# Side-chain swaps in a minibinder against a PemK-like protein

The target was a bacterial PemK-like protein. Its site combined a helix face, strand residues and neighbouring loops.

Target sequence: MSAHEQAPPPKVAPRLVGAPKIRQLLWCDFPQDAQLPEFWKRRPVIILSYRNTLHGAVTAVPCSTQAQPGNNWAFPLQTTIDGRAAWAICDKITSVAVSRLLPDKGGIVRMPQVEFDDMMRLVLAWLPVPAAPPAP

Starting binder, 75 residues: SEIERLAEEVARELLDNNDNVRRLYEYPGLSAVQEEGLRVYENALIRNRLRQHGVEPTPEIVEAVKRAIRRLARQ

On the target, the stretch from Asn72 to Pro76 offered backbone hydrogen-bonding groups and nonpolar rings, while the helix presented Asp118, Arg121, Leu122 and Leu124. The binder laid its third helix across both, and its second helix met target Asn72 and Trp73. All structures and binding outcomes here were computed predictions, not measurements.

## 1. N20I

Binder Asn20, in helix 2, hydrogen-bonded to the backbone of target Asn72 and rested against Trp73. The prediction was that N20I, if tested, should come out far behind the starting design, which stayed the parent sequence. No reliable complex emerged, perhaps because isoleucine cannot supply that side-chain hydrogen bond.

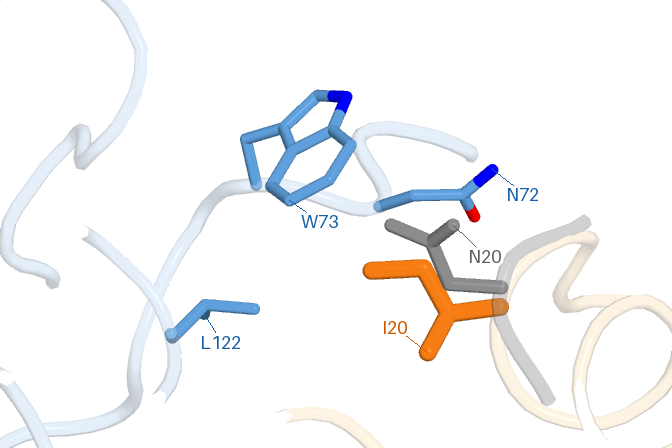
N20I is shown with the old side chain gray, the new one orange, and target Asn72, Trp73 and Leu122 blue. Each close-up shows one of several predicted models, with close polar atoms joined by dashes; a bond that most other predictions lack is treated as absent in the text.

## 2. V10I and V40A

Binder Val10, in helix 1, had no persistent target contact, while Val40, in helix 3, touched target Asp118. The variant was predicted to be affinity-enhancing, and both swaps were kept. Ala40 met target Asp118 and Arg121, binder Asn18 and Asn20 gained packing against target Asn72, and Ile10 stayed off the interface. A smaller residue at 40 may have let the binder settle closer, though neither swap was tried alone.

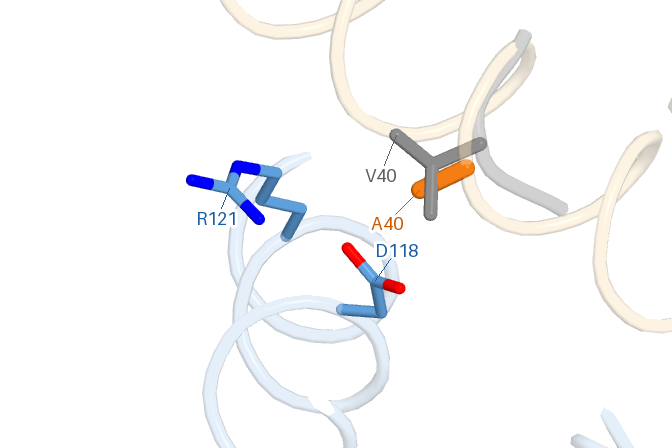
V40A is shown beside target Asp118 and Arg121.

## 3. G37Y and N48M

In helix 3, binder Gly37 grazed target Arg121, Leu122 and Ala125, and Asn48 lay against target Pro76. If these swaps were made, binding would be expected to suffer severely, so neither was kept. The binder could not be placed with confidence. Tyrosine may have lacked room against the target helix, but this pair could not separate the effects.

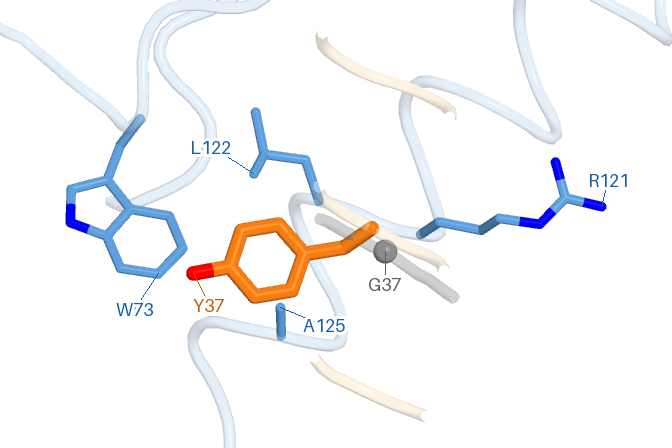
G37Y is shown with target Trp73, Arg121, Leu122 and Ala125.

## 4. N20F and A44G

Binder Asn20 bonded to the target Asn72 backbone and touched Trp73, while Ala44, in helix 3, sat against target Phe75 and Pro76. Versus the parent sequence, this variant was predicted to be a much weaker binder and was dropped. It gave no dependable pose. Phenylalanine lacks the hydrogen-bonding amide, and glycine removes a packing methyl and can loosen a helix, so either could have contributed.

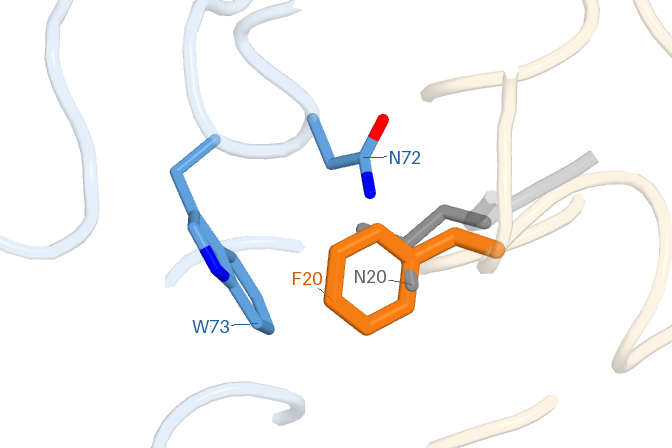
N20F is shown near target Asn72 and Trp73.

## 5. V33L

Binder Val33, in helix 3, nestled against target Leu124 and Val129. If tested, V33L was expected to finish far behind the parent sequence, so valine stayed. Leucine reached the same partners, leaving the loss unexplained by contacts. The patch may prefer valine's compact shape.

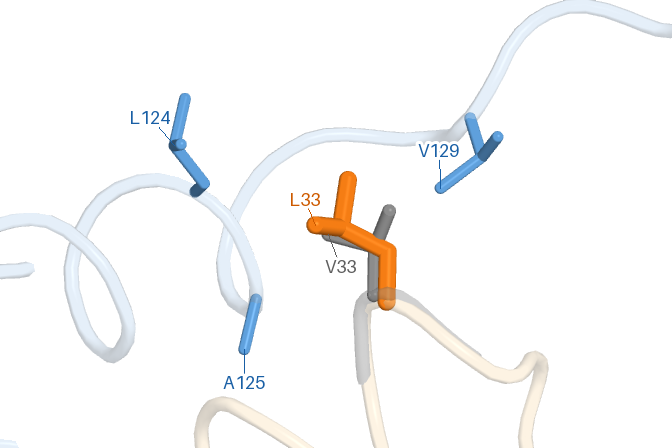
V33L is shown with target Leu124, Ala125 and Val129.

## 6. N48H

Binder Asn48 touched target Pro76. The prediction classed N48H as affinity-enhancing, and it entered the parent sequence. Histidine kept the same partner, and its flat ring may have covered the proline ring better than the smaller amide had.

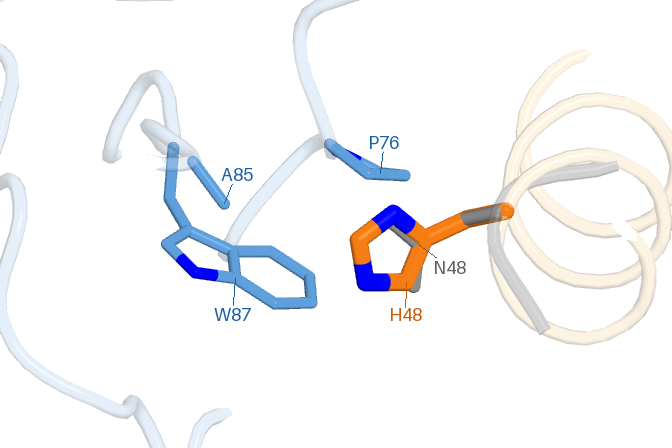
N48H is shown with target Pro76, Ala85 and Trp87.

## 7. Y41L and A64R

Binder Tyr41, in helix 3, hydrogen-bonded to the backbones of target Asn72 and Ala74 and also contacted Phe75, Pro76 and Leu122. Binder Ala64, in helix 4, had no lasting target contact. With both swaps made, binding was predicted to improve, and both were carried forward.

Leu41 touched only target Phe75 and Leu122, and Arg64 stayed off the interface. Binder Asn18 lost its packing against target Asn72, and binder Glu36 lost its salt bridge to target Arg121. These losses did not explain the gain. Leucine may have fitted the nonpolar patch without the cost of burying a hydroxyl, or Arg64 may have helped indirectly.

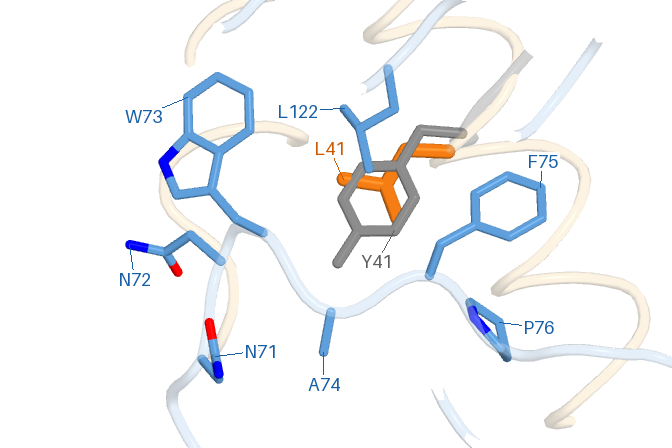
Y41L is shown among target residues including Asn72, Ala74, Phe75, Pro76 and Leu122.

## 8. N20F

Binder Asn20 still bonded to the target Asn72 backbone and leaned on Trp73. Versus the parent sequence, N20F was modelled as by far the weaker binder and was discarded. Phe20 touched Asn72 but kept neither original interaction. Binder Asp19 traded its backbone hydrogen bond to target Asn72 for another bond to that residue, Leu41 gained contact with Asn72, and His48 lost a contact it had by then made with target Trp87. Together with N20I, this suggested that nonpolar bulk could not replace the amide.

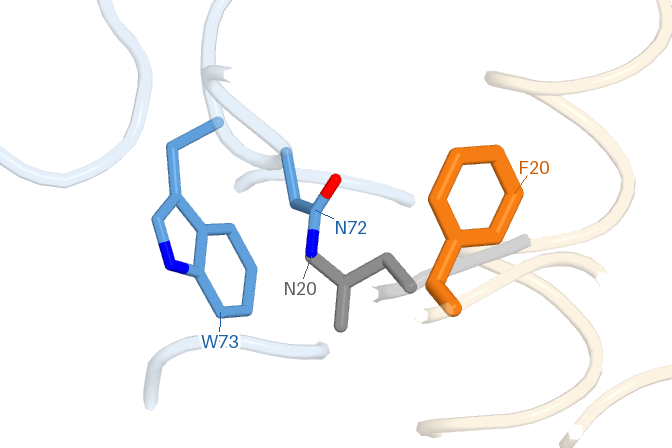
N20F is shown beside target Asn72 and Trp73.

## 9. N17S and R49E

Binder Asn17, in helix 1, brushed target Gly70 and Asn72, while Arg49, in helix 3, had no regular target partner. In a test, this pair would be expected to trail the parent sequence badly, and it was not kept. Contacts at both positions were unchanged and offered no explanation. The charge reversal or the serine might have unsettled the binder's own fold.

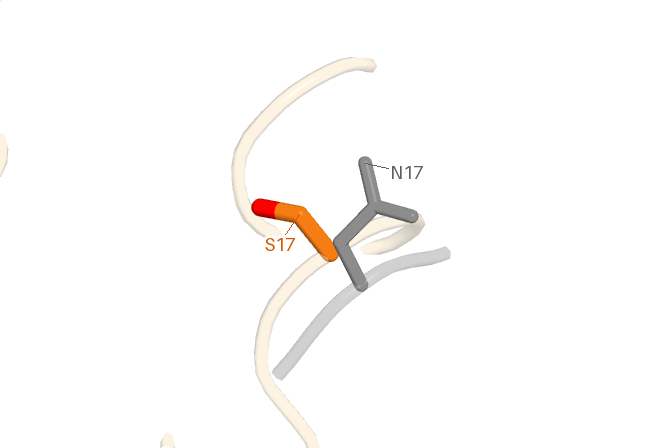
N17S is shown with no target residue close enough to be drawn.

## 10. V33E

Binder Val33 lay against target Leu124 and Val129. V33E was predicted to be strongly affinity-lowering and was set aside. No trustworthy pose was found. Glutamate is longer than valine and charged, probably a poor match for these nonpolar partners.

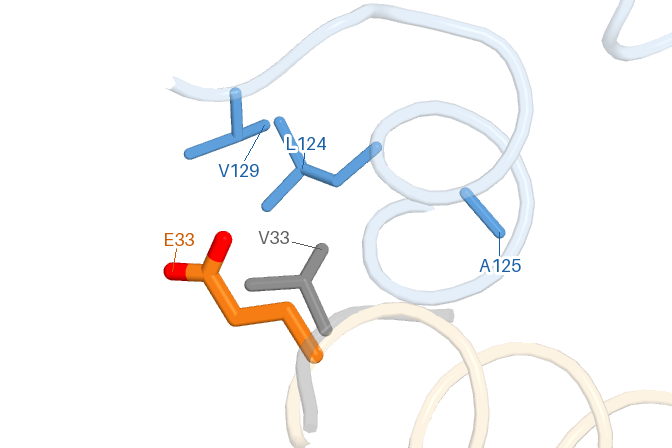
V33E is laid onto the earlier design's pose, with target Leu124, Ala125 and Val129.

## 11. H48I and R49M

Binder His48 contacted target Pro76 and Trp87, while Arg49 made no sustained target contact. If both swaps were made, predicted binding would be badly compromised, so the parent sequence stood. The binder's placement became uncertain. Losing a flat ring between proline and tryptophan may have mattered, as may losing Arg49.

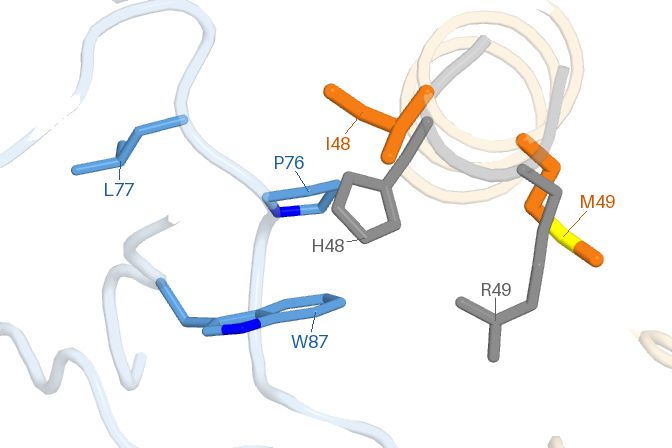
H48I and R49M are shown with target Pro76, Leu77 and Trp87.

## 12. G37K and A40G

Binder Gly37 skimmed target Arg121, Leu122 and Ala125, and Ala40 touched target Asp118. Against the parent sequence, the variant was computed to bind far more weakly and was dropped. It yielded no convincing complex. Lysine could have crowded the target helix near the like-charged Arg121, while glycine at 40 could have cost packing and helix stability.

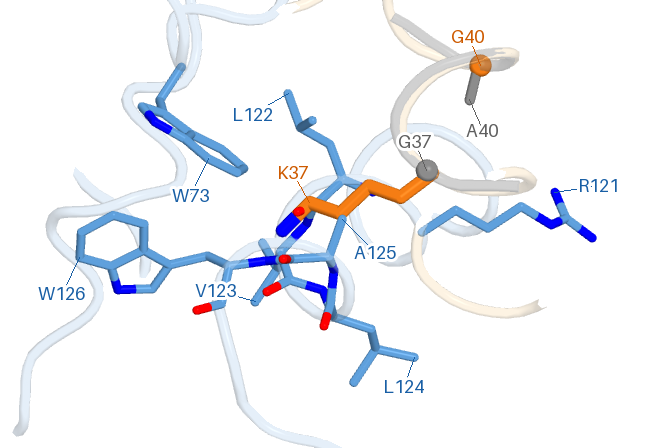
G37K and A40G are laid onto the earlier design's pose, with target residues including Arg121, Leu122 and Ala125.

## 13. N18H and V33M

Binder Asn18, in a loop, lightly touched target Asn71 and Asn72, and Val33 met target Leu124 and Val129. If tested, the variant was expected to come out behind the parent sequence, and it was not adopted. Both positions kept their partners, and binder Asp19 gained a hydrogen bond and packing with target Asn72, so contacts did not account for the decline. A preference for a short side chain at 33 would fit, though N18H was not isolated.

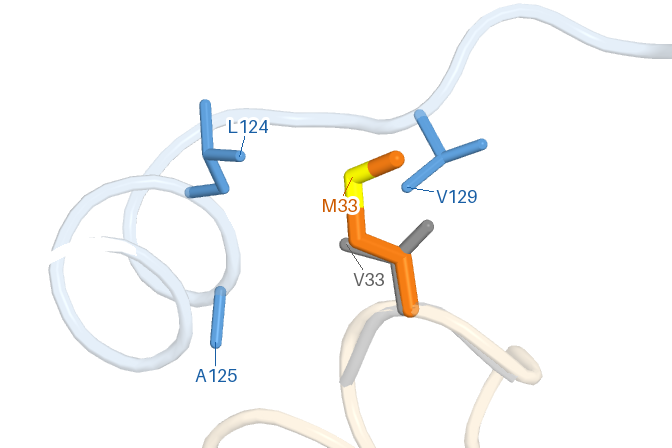
V33M is shown with target Leu124, Ala125 and Val129.

## 14. D19E and Q34D

Binder Asp19, in helix 2, hydrogen-bonded through its backbone to target Asn72, and Gln34, in helix 3, just reached target Ala125. The prediction marked the variant as affinity-preserving, and the parent sequence was retained. Both contacts persisted, presumably because one used the main chain and the other was marginal.

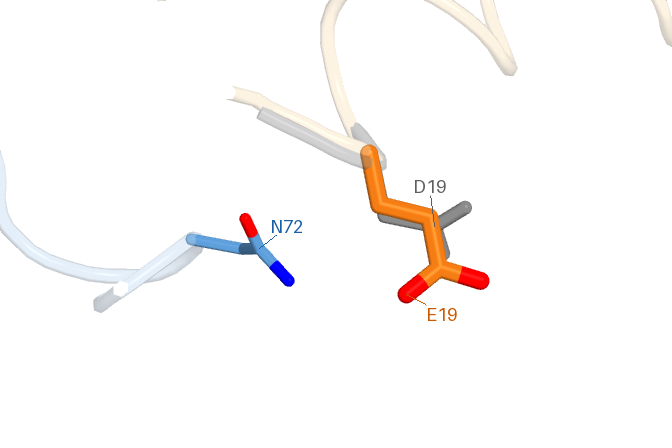
D19E is shown beside target Asn72.

## 15. G37Y

Binder Gly37 made only glancing contact with target Arg121, Leu122 and Ala125. If G37Y alone were made, binding would be expected to fall sharply, so glycine stayed. No reliable pose formed, showing that tyrosine could disrupt the model without N48M. The two helices probably approached too closely here for a large side chain.

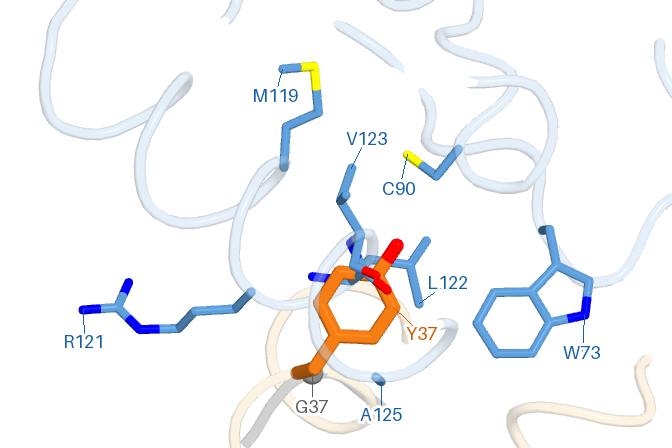
G37Y is laid onto the earlier design's pose, with target residues including Trp73, Arg121, Leu122 and Ala125.

## 16. A40M and H48I

Binder Ala40 rested on target Asp118, and His48 on target Pro76 and Trp87. Versus the parent sequence, this was predicted to be a much weaker binder, and neither swap was kept. The bound arrangement was left unresolved. Methionine may have been too long at 40, and branched isoleucine may have fitted poorly against the rings, but their shares could not be separated.

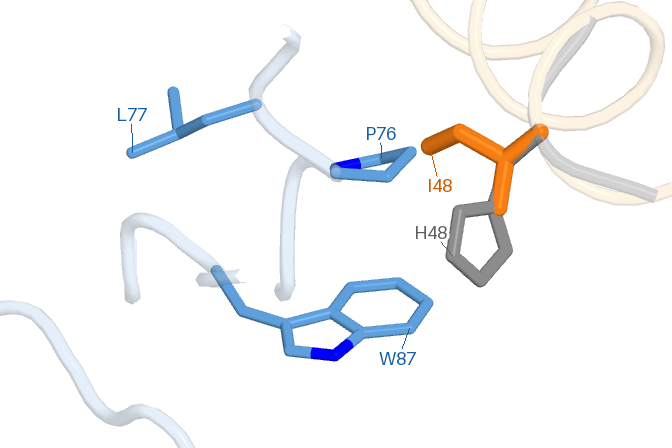
H48I is laid onto the earlier design's pose, with target Pro76, Leu77 and Trp87.

## 17. L38G

Binder Leu38, in helix 3, grazed target Leu122 and Ala125. If tested, L38G was expected to come out level with the parent sequence, which remained in place. Gly38 had no consistent target contact, suggesting that the leucine had added little to the interface.

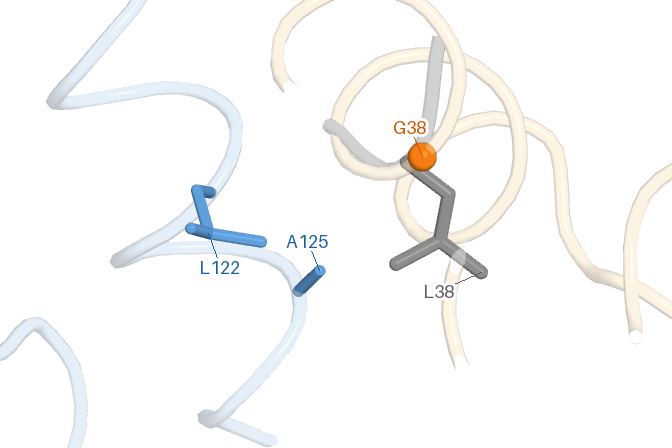
L38G is shown with target Leu122 and Ala125.

## 18. D19H

Binder Asp19 held target Asn72 through a backbone hydrogen bond. D19H was predicted to be affinity-preserving and was not carried forward. His19 made the same bond, which, as with D19E, suggested that the main chain did the work here.

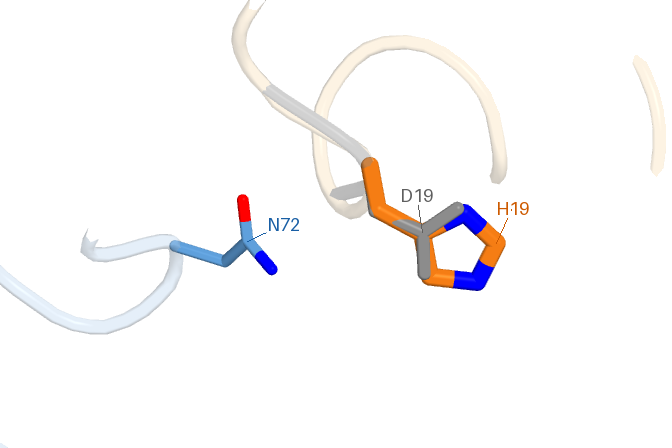
D19H is shown beside target Asn72.

## The final design and what the target wants

The best design was variant 7, carrying V10I, V40A, Y41L, N48H and A64R. It was predicted to bind far better than the start, with a confidently modelled interface.

Final sequence: SEIERLAEEIARELLDNNDNVRRLYEYPGLSAVQEEGLRALENALIRHRLRQHGVEPTPEIVERVKRAIRRLARQ

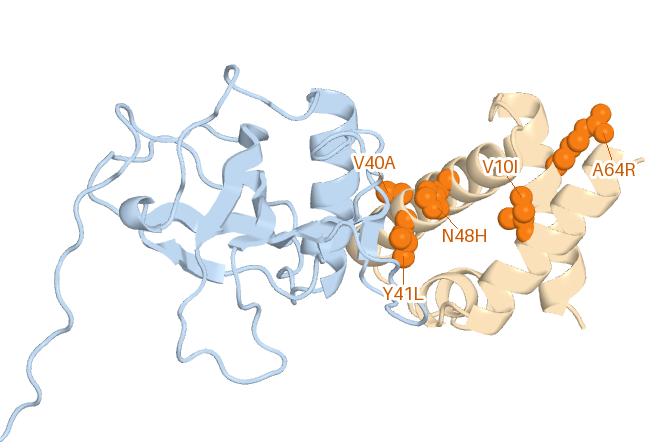
The final complex is shown with the target pale blue, the binder pale orange, and side chains that differ from the start as orange spheres.

The predictions favored a close-fitting, largely nonpolar helix beside a polar anchor. The anchor was binder Asn20, whose amide bonded to the target Asn72 backbone next to Trp73. Along binder helix 3, compact Val33 met target Leu124 and Val129, Gly37 left room for the target helix, and small Ala40 touched target Asp118. Binder Leu41, Ala44 and Leu45 covered the patch formed by target Phe75, Pro76, Trp87 and Leu122, and the ring of binder His48 met Pro76 and Trp87. Support for Ala40, Leu41 and Ala44 came only from paired swaps, and Leu45 was never varied.

Binder positions 19, 34 and 38 tolerated the swaps tried. The predictions argued against nonpolar replacements at 20, longer or charged side chains at 33, and bulk at 37. Less certainly, because the swaps came in pairs, they also disfavored glycine at 40 or 44, methionine at 40, aliphatic side chains at 48, and replacing Arg49.